The binder covered a surface of ribosomal protein S18-alanine N-acetyltransferase from Phyllobacteriaceae that ran from a helix and its flanking loops across several strands bearing both charged and nonpolar side chains. It was a helical minibinder of 76 residues.

Target sequence: MGGTRPGFNIDDAAPQDLPTCGDIHRESFAQAWEDGTLATMLKTKGTVALVARAHKPAGHPVRGFLMYRIAGPEAEILTIATARKARRHGVGRMLLEEMIRRCLGDRLQEIFLEVDSGNEAAIRLYRSLGFAKVGEREGYYRHGGNEPAESTKTGNALIMRLDLTD

Starting binder sequence: GREERIRAFLERYVNEDDPDDYLEQASDFVHRISREEPDNYDVLEEQMLALARRVGVSEKNIDVIRFVFKVKAAGI

Predicted structure:
């Protein structure tokens, strides 16, 4: 099994985990991936999905997941999400630490991610693991093509990088 | 620039008929190009799809390009 921490194990996602991962994604993002997106991405060469399974209750439910893709010497995080009821238990950190361990073992050179510049908690987590800002995507996040006049703020995404080489 | 690199990718793979292989290649390319000249994903997608149609990329692979951008935009 991947890294074990009090309360959770980190494992590779199994196909039966994907509906729960979809539910967690919908809790976490205003524009969620459609049904089937996770399965399609998992079939893509180089894509890995990790899940955090709670020790309790029996049945060991999935409380978070991380999906990343290896492309040459680097990996990109496609998404990471944790269930609201598991937020204060460090699940996001455990998922990232296991990904980092695997990428080091695979001798990858770097990990990239993008994060909404207003997501201060995620940014703090990423910085605590050694990610640093290397760019910024100007503009906005708009999902589903909604009318701009009614709803959607636009904001920048930070592009962050973890250097795995020392 | 960016337009020329997008055109080169699209021309290189214009005859790719396996959508799973195309998904792999488009995912790698979009990952790289979106970092080099960051832009709103809707703008980049619009540019790439317009060029894909001019180059003659199949409708199946145009749908693959749309899927790649959907994943990028919704997964943040």
């Amino acid at each position: 099994m991947g890294g074990t921490r009090p309360g959770f194990n980190i494992d590779d996602a199994a196909p039966q985990d994907l509906p729960t991962c979809g539910d967690i994604h919908r809790e976490s993002f205003a524009q969620a991936w459609e049904d089937g997106t996770l399965a399609t991405m998992l079939k893509t060469k180089g894509t890995v999905a990790l899940v955090a399974r709670a020790h309790k209750p029996a049945g060991h439910p999935v409380r978070g997941f991380l999906m990343y893709r290896i492309a040459g010497p680097e990996a990109e995080i496609l998404t990471i999400a944790t269930a609201r009821k598991a937020r204060r238990h460090g699940v996001g950190r455990m998922l990232l630490e296991e990904m980092i361990r695997r990428c080091l073992g695979d001798r990858l050179q770097e990990i990239f991610l993008e994060v909404d510049s207003g997501n201060e908690a995620a940014i703090r987590l990423y910085r605590s693991l050694g990610f640093a800002k290397v760019g910024e995507r100007e503009g906005y996040y708009r999902h589903g093509g909604n009318e701009p006049a009614e709803s959607t703020k636009t904001g920048n995404a930070l592009i962050m990088r973890l250097d795995l080489t020392d | 620039g960016r337009e020329e690199r997008i055109r080169a990718f699209l021309e290189r793979y214009v005859n790719e008929d396996d959508p799973d292989d195309y998904l792999e290649q488009a995912s790698d390319f979009v990952h790289r190009i979106s970092r080099e000249e960051p832009d709103n994903y809707d703008v980049l997608e619009e540019q790439m799809l317009a060029l894909a149609r001019r180059v003659g990329v199949s409708e199946k692979n145009i749908d693959v390009i749309r899927f790649v951008f959907k994943v990028k935009a919704a997964g943040i």

All structures were modeled rather than measured, and every effect on binding was a prediction drawn from them. Each variant carried one substitution and was compared with the parent sequence, the best design up to that point, which was replaced only when a variant came out ahead.

The first variant changed A to Q at position 74, in the binder's terminal loop, where alanine had only grazed target H25, Q31, A32 and W33. Predicted binding was essentially unchanged. Glutamine settled against target Q31 and W33, but the closer contact brought no evident benefit.

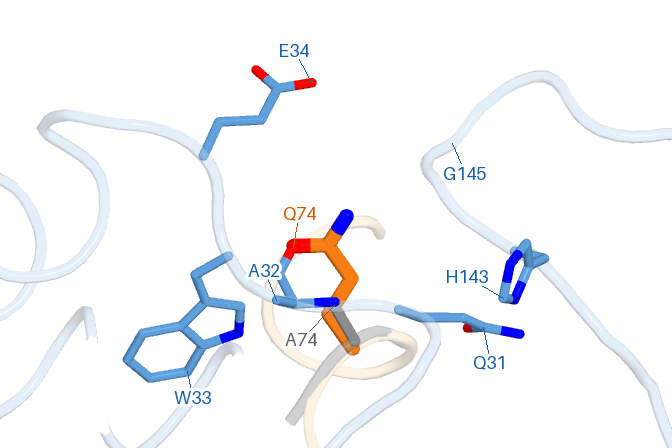
A to Q at position 74, with the old side chain in gray, the new one in orange and target residues, including Q31, A32 and W33, in blue. Each close-up shows one of several predicted models, with close polar atoms joined by dashes; some don't hold up in repeat predictions, and the text doesn't count them.

The neighboring glycine, in marginal contact with target H25, F29 and T79, was replaced in the substitution G to E at position 75. The predicted effect was neutral. Glutamate merely brushed target F29, L78 and T79.

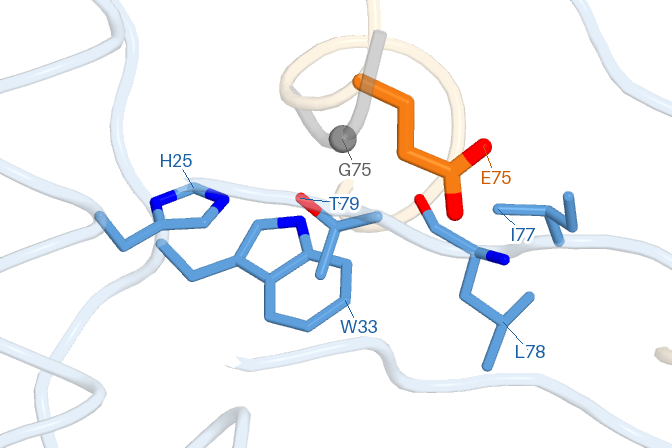
G to E at position 75, with target H25, W33, L78 and T79.

In the binder's second helix, S to R at position 27 replaced a serine that rested against target R69. This variant was a far poorer predicted binder. Arginine reached target M41 and hydrogen-bonded to T44 and T47, but it also placed a positive charge beside R69, and the repulsion probably outweighed those gains.

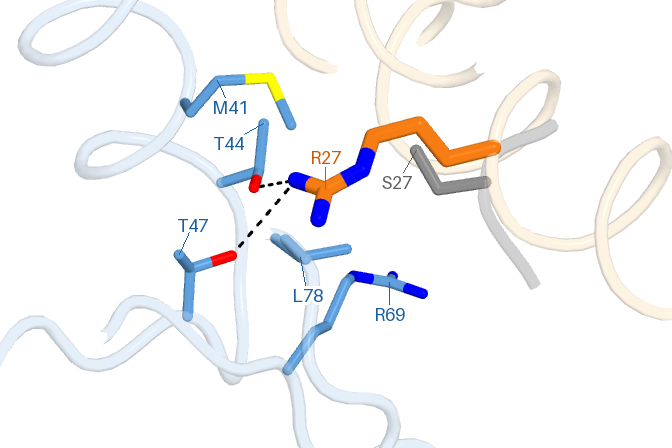
S to R at position 27, with target M41, T44, T47 and R69.

The substitution S to Y at position 34 altered a residue joined to target R137 by a backbone hydrogen bond. It was computed to be strongly unfavorable. Tyrosine hydrogen-bonded to target E114 and lay against R137 and I159, while binder Y41 lost its hydrogen bond to target R137 and binder S27 lost contact with target R69. The bulky ring may have made its own contacts by disturbing existing ones.

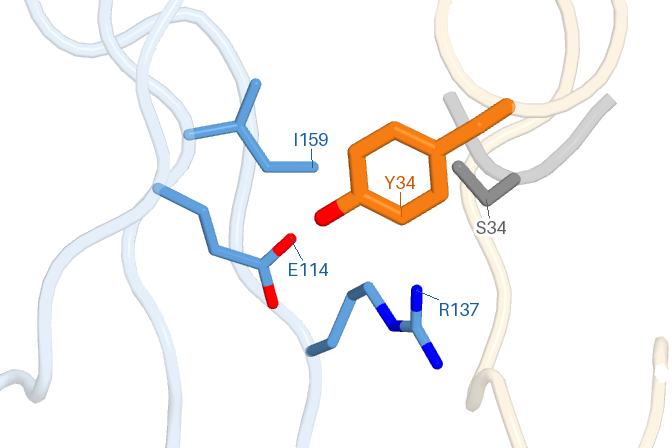
S to Y at position 34, with target E114, R137 and I159.

At the binder's C-terminus, I to V at position 76 shortened a side chain that lay against target E114 and V115. The variant came out level in the prediction. Valine kept only faint contact with these residues, suggesting that the original packing contributed little.

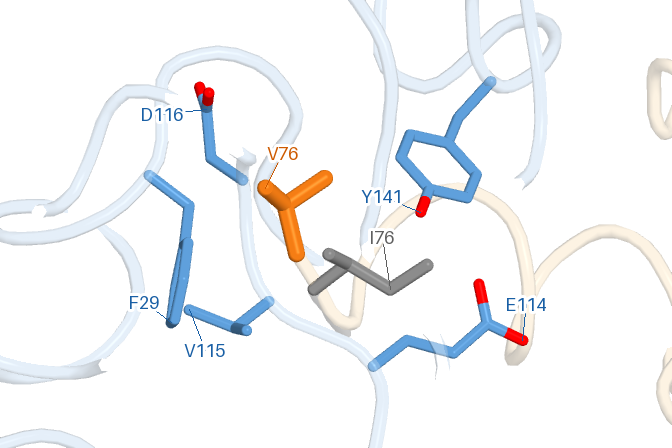
I to V at position 76, with target F29, E114, V115 and D116.

In the third helix, D to N at position 42 neutralized a binder residue that just reached target Y140. No appreciable change in binding was predicted. Asparagine made no lasting contact with the target, consistent with a peripheral position.

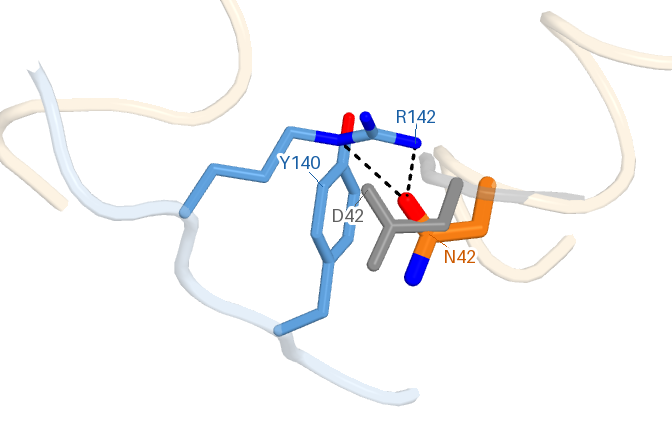
D to N at position 42, with target Y140 and R142.

The adjacent substitution, Y to E at position 41, removed a tyrosine that both packed against and hydrogen-bonded to target E114 and R137. It was predicted to diminish binding greatly. The complex could not be modeled reliably, so the new contacts were unknown. Loss of the ring and the arrival of a negative charge near target E114 were plausible causes.

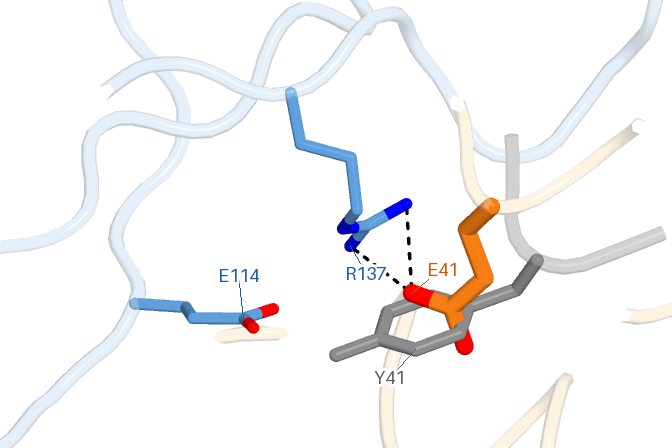
Y to E at position 41, with target E114 and R137.

Back in the second helix, H to F at position 31 replaced a histidine that hydrogen-bonded to target E74 and E76 and leaned on E76 and F112. The variant came out far ahead in the prediction and became the parent sequence. Phenylalanine gave up the hydrogen bonds but fitted against target A71, E74, E76 and F112, and binder I76 gained contact with target Y140. Despite its glutamates, the patch seemed to suit a nonpolar ring, perhaps because their methylene groups formed one surface with the target's alanine and phenylalanine.

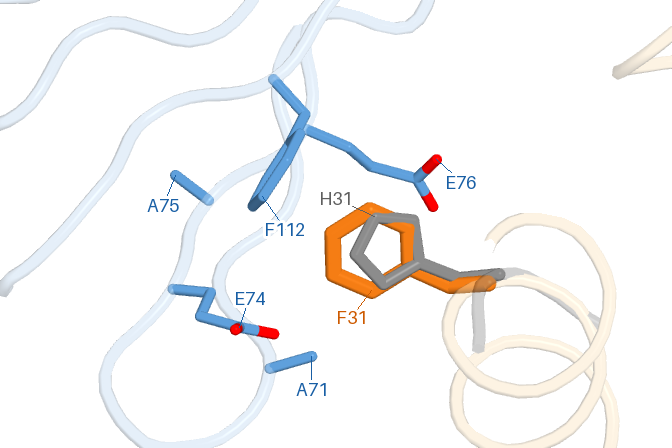
H to F at position 31, with target A71, E74, E76 and F112.

The substitution F to Y at position 31 added a hydroxyl to the ring lying on that patch. The predicted effect was negative, and phenylalanine was retained. Tyrosine hydrogen-bonded to target E74 but no longer packed against F112. As with histidine, hydrogen bonding may not have repaid the cost of taking a polar group out of water.

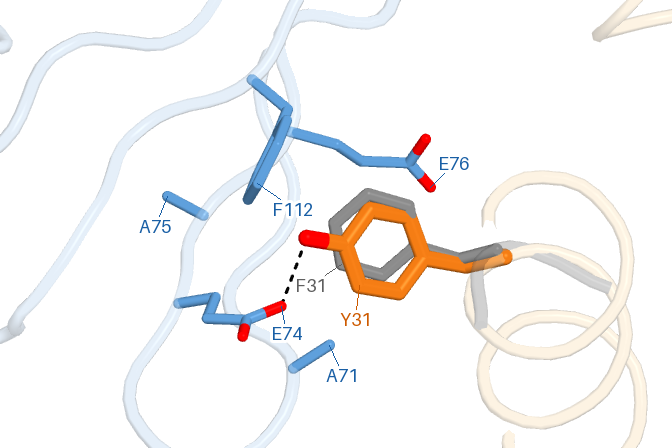
F to Y at position 31, with target A71, E74, E76 and F112.

One residue along, R to K at position 32 exchanged an arginine that skimmed target A71 and G72. The substitution was computed to be neutral. Lysine kept the charge and formed no persistent contact, so the arginine's light touch appeared dispensable.

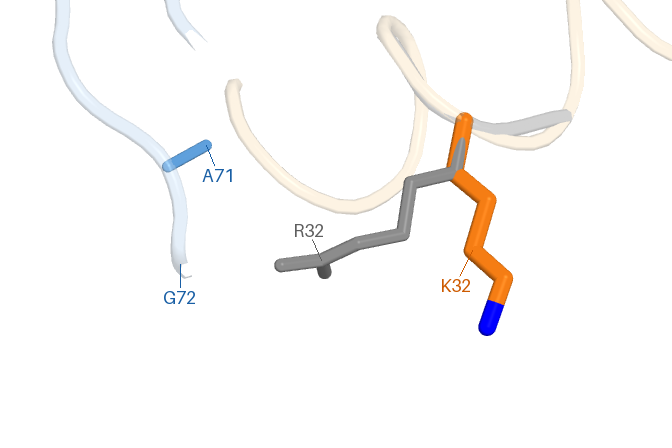
R to K at position 32, with target A71 and G72.

An aspartate that formed a salt bridge with target R69 was replaced by the substitution D to Y at position 28. The result was a poorer predicted binder. Tyrosine rested on target A71, which apparently did not make up for the lost charge pair.

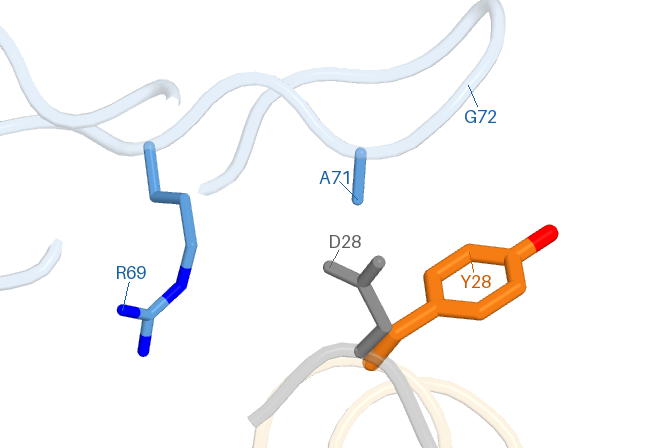
D to Y at position 28, with target R69, A71 and G72.

The substitution I to M at position 76 changed the terminal residue, which in this parent sequence touched target E114, V115 and Y140. Predicted binding stayed about the same. Methionine retained only the contact with target E114, again pointing to a tolerant position.

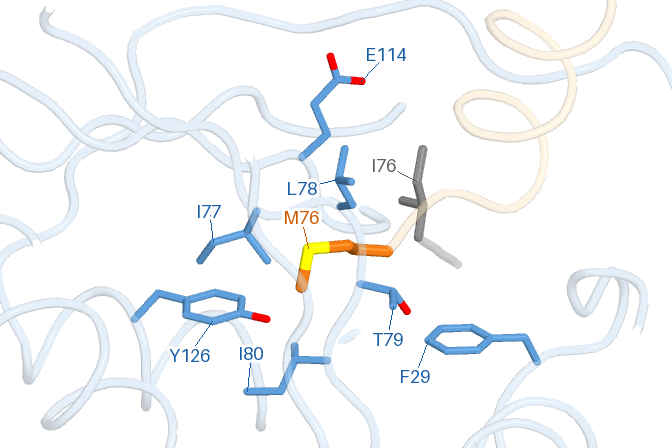
I to M at position 76, with target F29, L78, T79 and E114.

With R to Q at position 35, the binder lost an arginine that paired with target E74 and lay against F112. This was computed to be unfavorable. Glutamine preserved the packing but not the salt bridge, making the charge the likely contributor, although binder I76 also lost contact with target Y140.

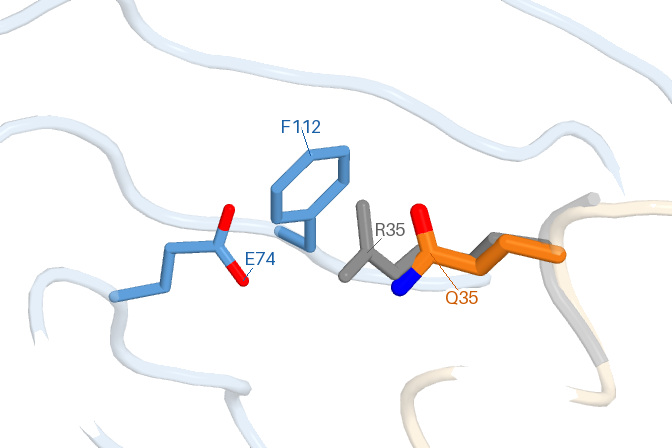
R to Q at position 35, with target E74 and F112.

In the binder's fourth helix, V to F at position 71 enlarged a side chain seated against target W33 and M41. The variant came out behind in the prediction. Phenylalanine kept both contacts and added target T37, while binder I76 parted from target Y140. These contacts did not clearly explain the result, though the ring may have been too large for the site.

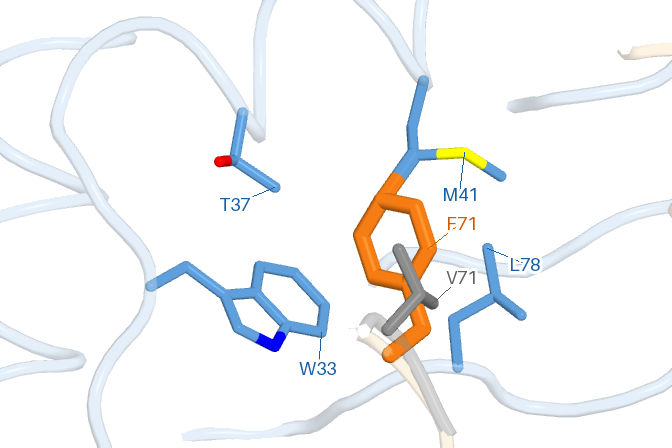
V to F at position 71, with target W33, T37 and M41.

Early in the second helix, D to L at position 20 replaced an aspartate with no stable contact to the target. The substitution was predicted to boost binding and was carried into the parent sequence. Leucine packed against target K43 and T44. Nearby, binder L23 gained contact with target M41, and binder E24 met target T44 and hydrogen-bonded to the backbone of target K45. The nonpolar side chain probably extended the interface and helped seat this end of the helix.

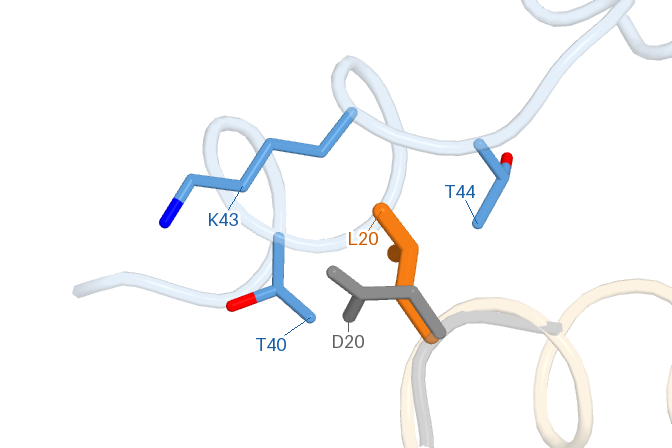
D to L at position 20, with target T40, K43 and T44.

In the loop after that helix, D to V at position 39 altered a residue whose backbone hydrogen-bonded to target R137. The variant was neither a better nor a poorer predicted binder. Valine kept the bond, as expected of a main-chain interaction, and binder L20 lost contact with target T44 at no apparent cost.

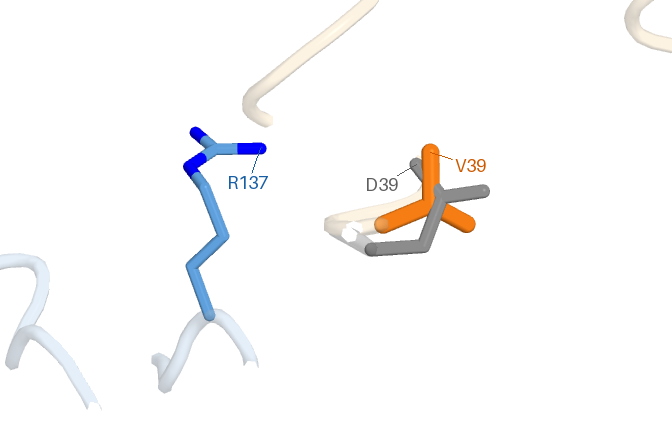
D to V at position 39, with target R137.

The best design overall combined H to F at position 31 with D to L at position 20. It was a far better predicted binder than the starting sequence, and its interface was modeled with confidence.

Final binder sequence: GREERIRAFLERYVNEDDPLDYLEQASDFVFRISREEPDNYDVLEEQMLALARRVGVSEKNIDVIRFVFKVKAAGI

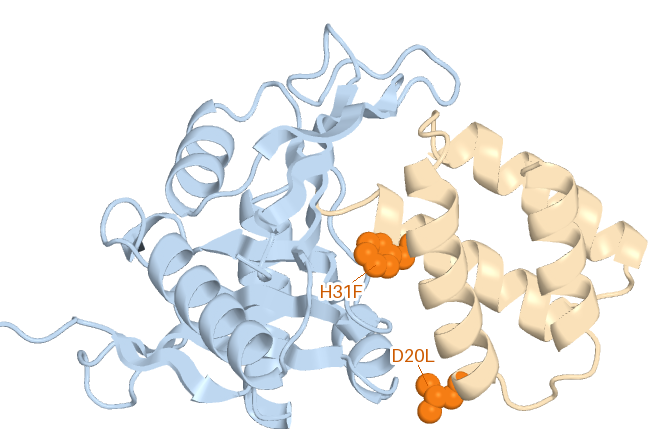
The final complex, with the target in pale blue, the binder in pale orange and the substituted binder side chains L20 and F31 as orange spheres.

Taken together, the predictions favored a binder that combined nonpolar packing with matched charges. They preferred a nonpolar aromatic ring at position 31, against target A71, E74, E76 and F112, and leucine at position 20, against target K43 and T44. They also favored keeping an acidic residue at position 28 for target R69, a basic one at position 35 for target E74, tyrosine at position 41 for target E114 and R137, and a compact hydrophobic residue at position 71 for target W33 and M41.

Binder positions 32, 39, 42 and 74 to 76 were indifferent to the substitutions tried, whereas the small serines at positions 27 and 34 fared far better than their large replacements. The features to avoid, according to the predictions, were a positive charge beside target R69, bulky rings at binder positions 34 and 71, a polar ring at position 31, an acid in place of binder Y41, and loss of the salt bridge at position 28 or 35.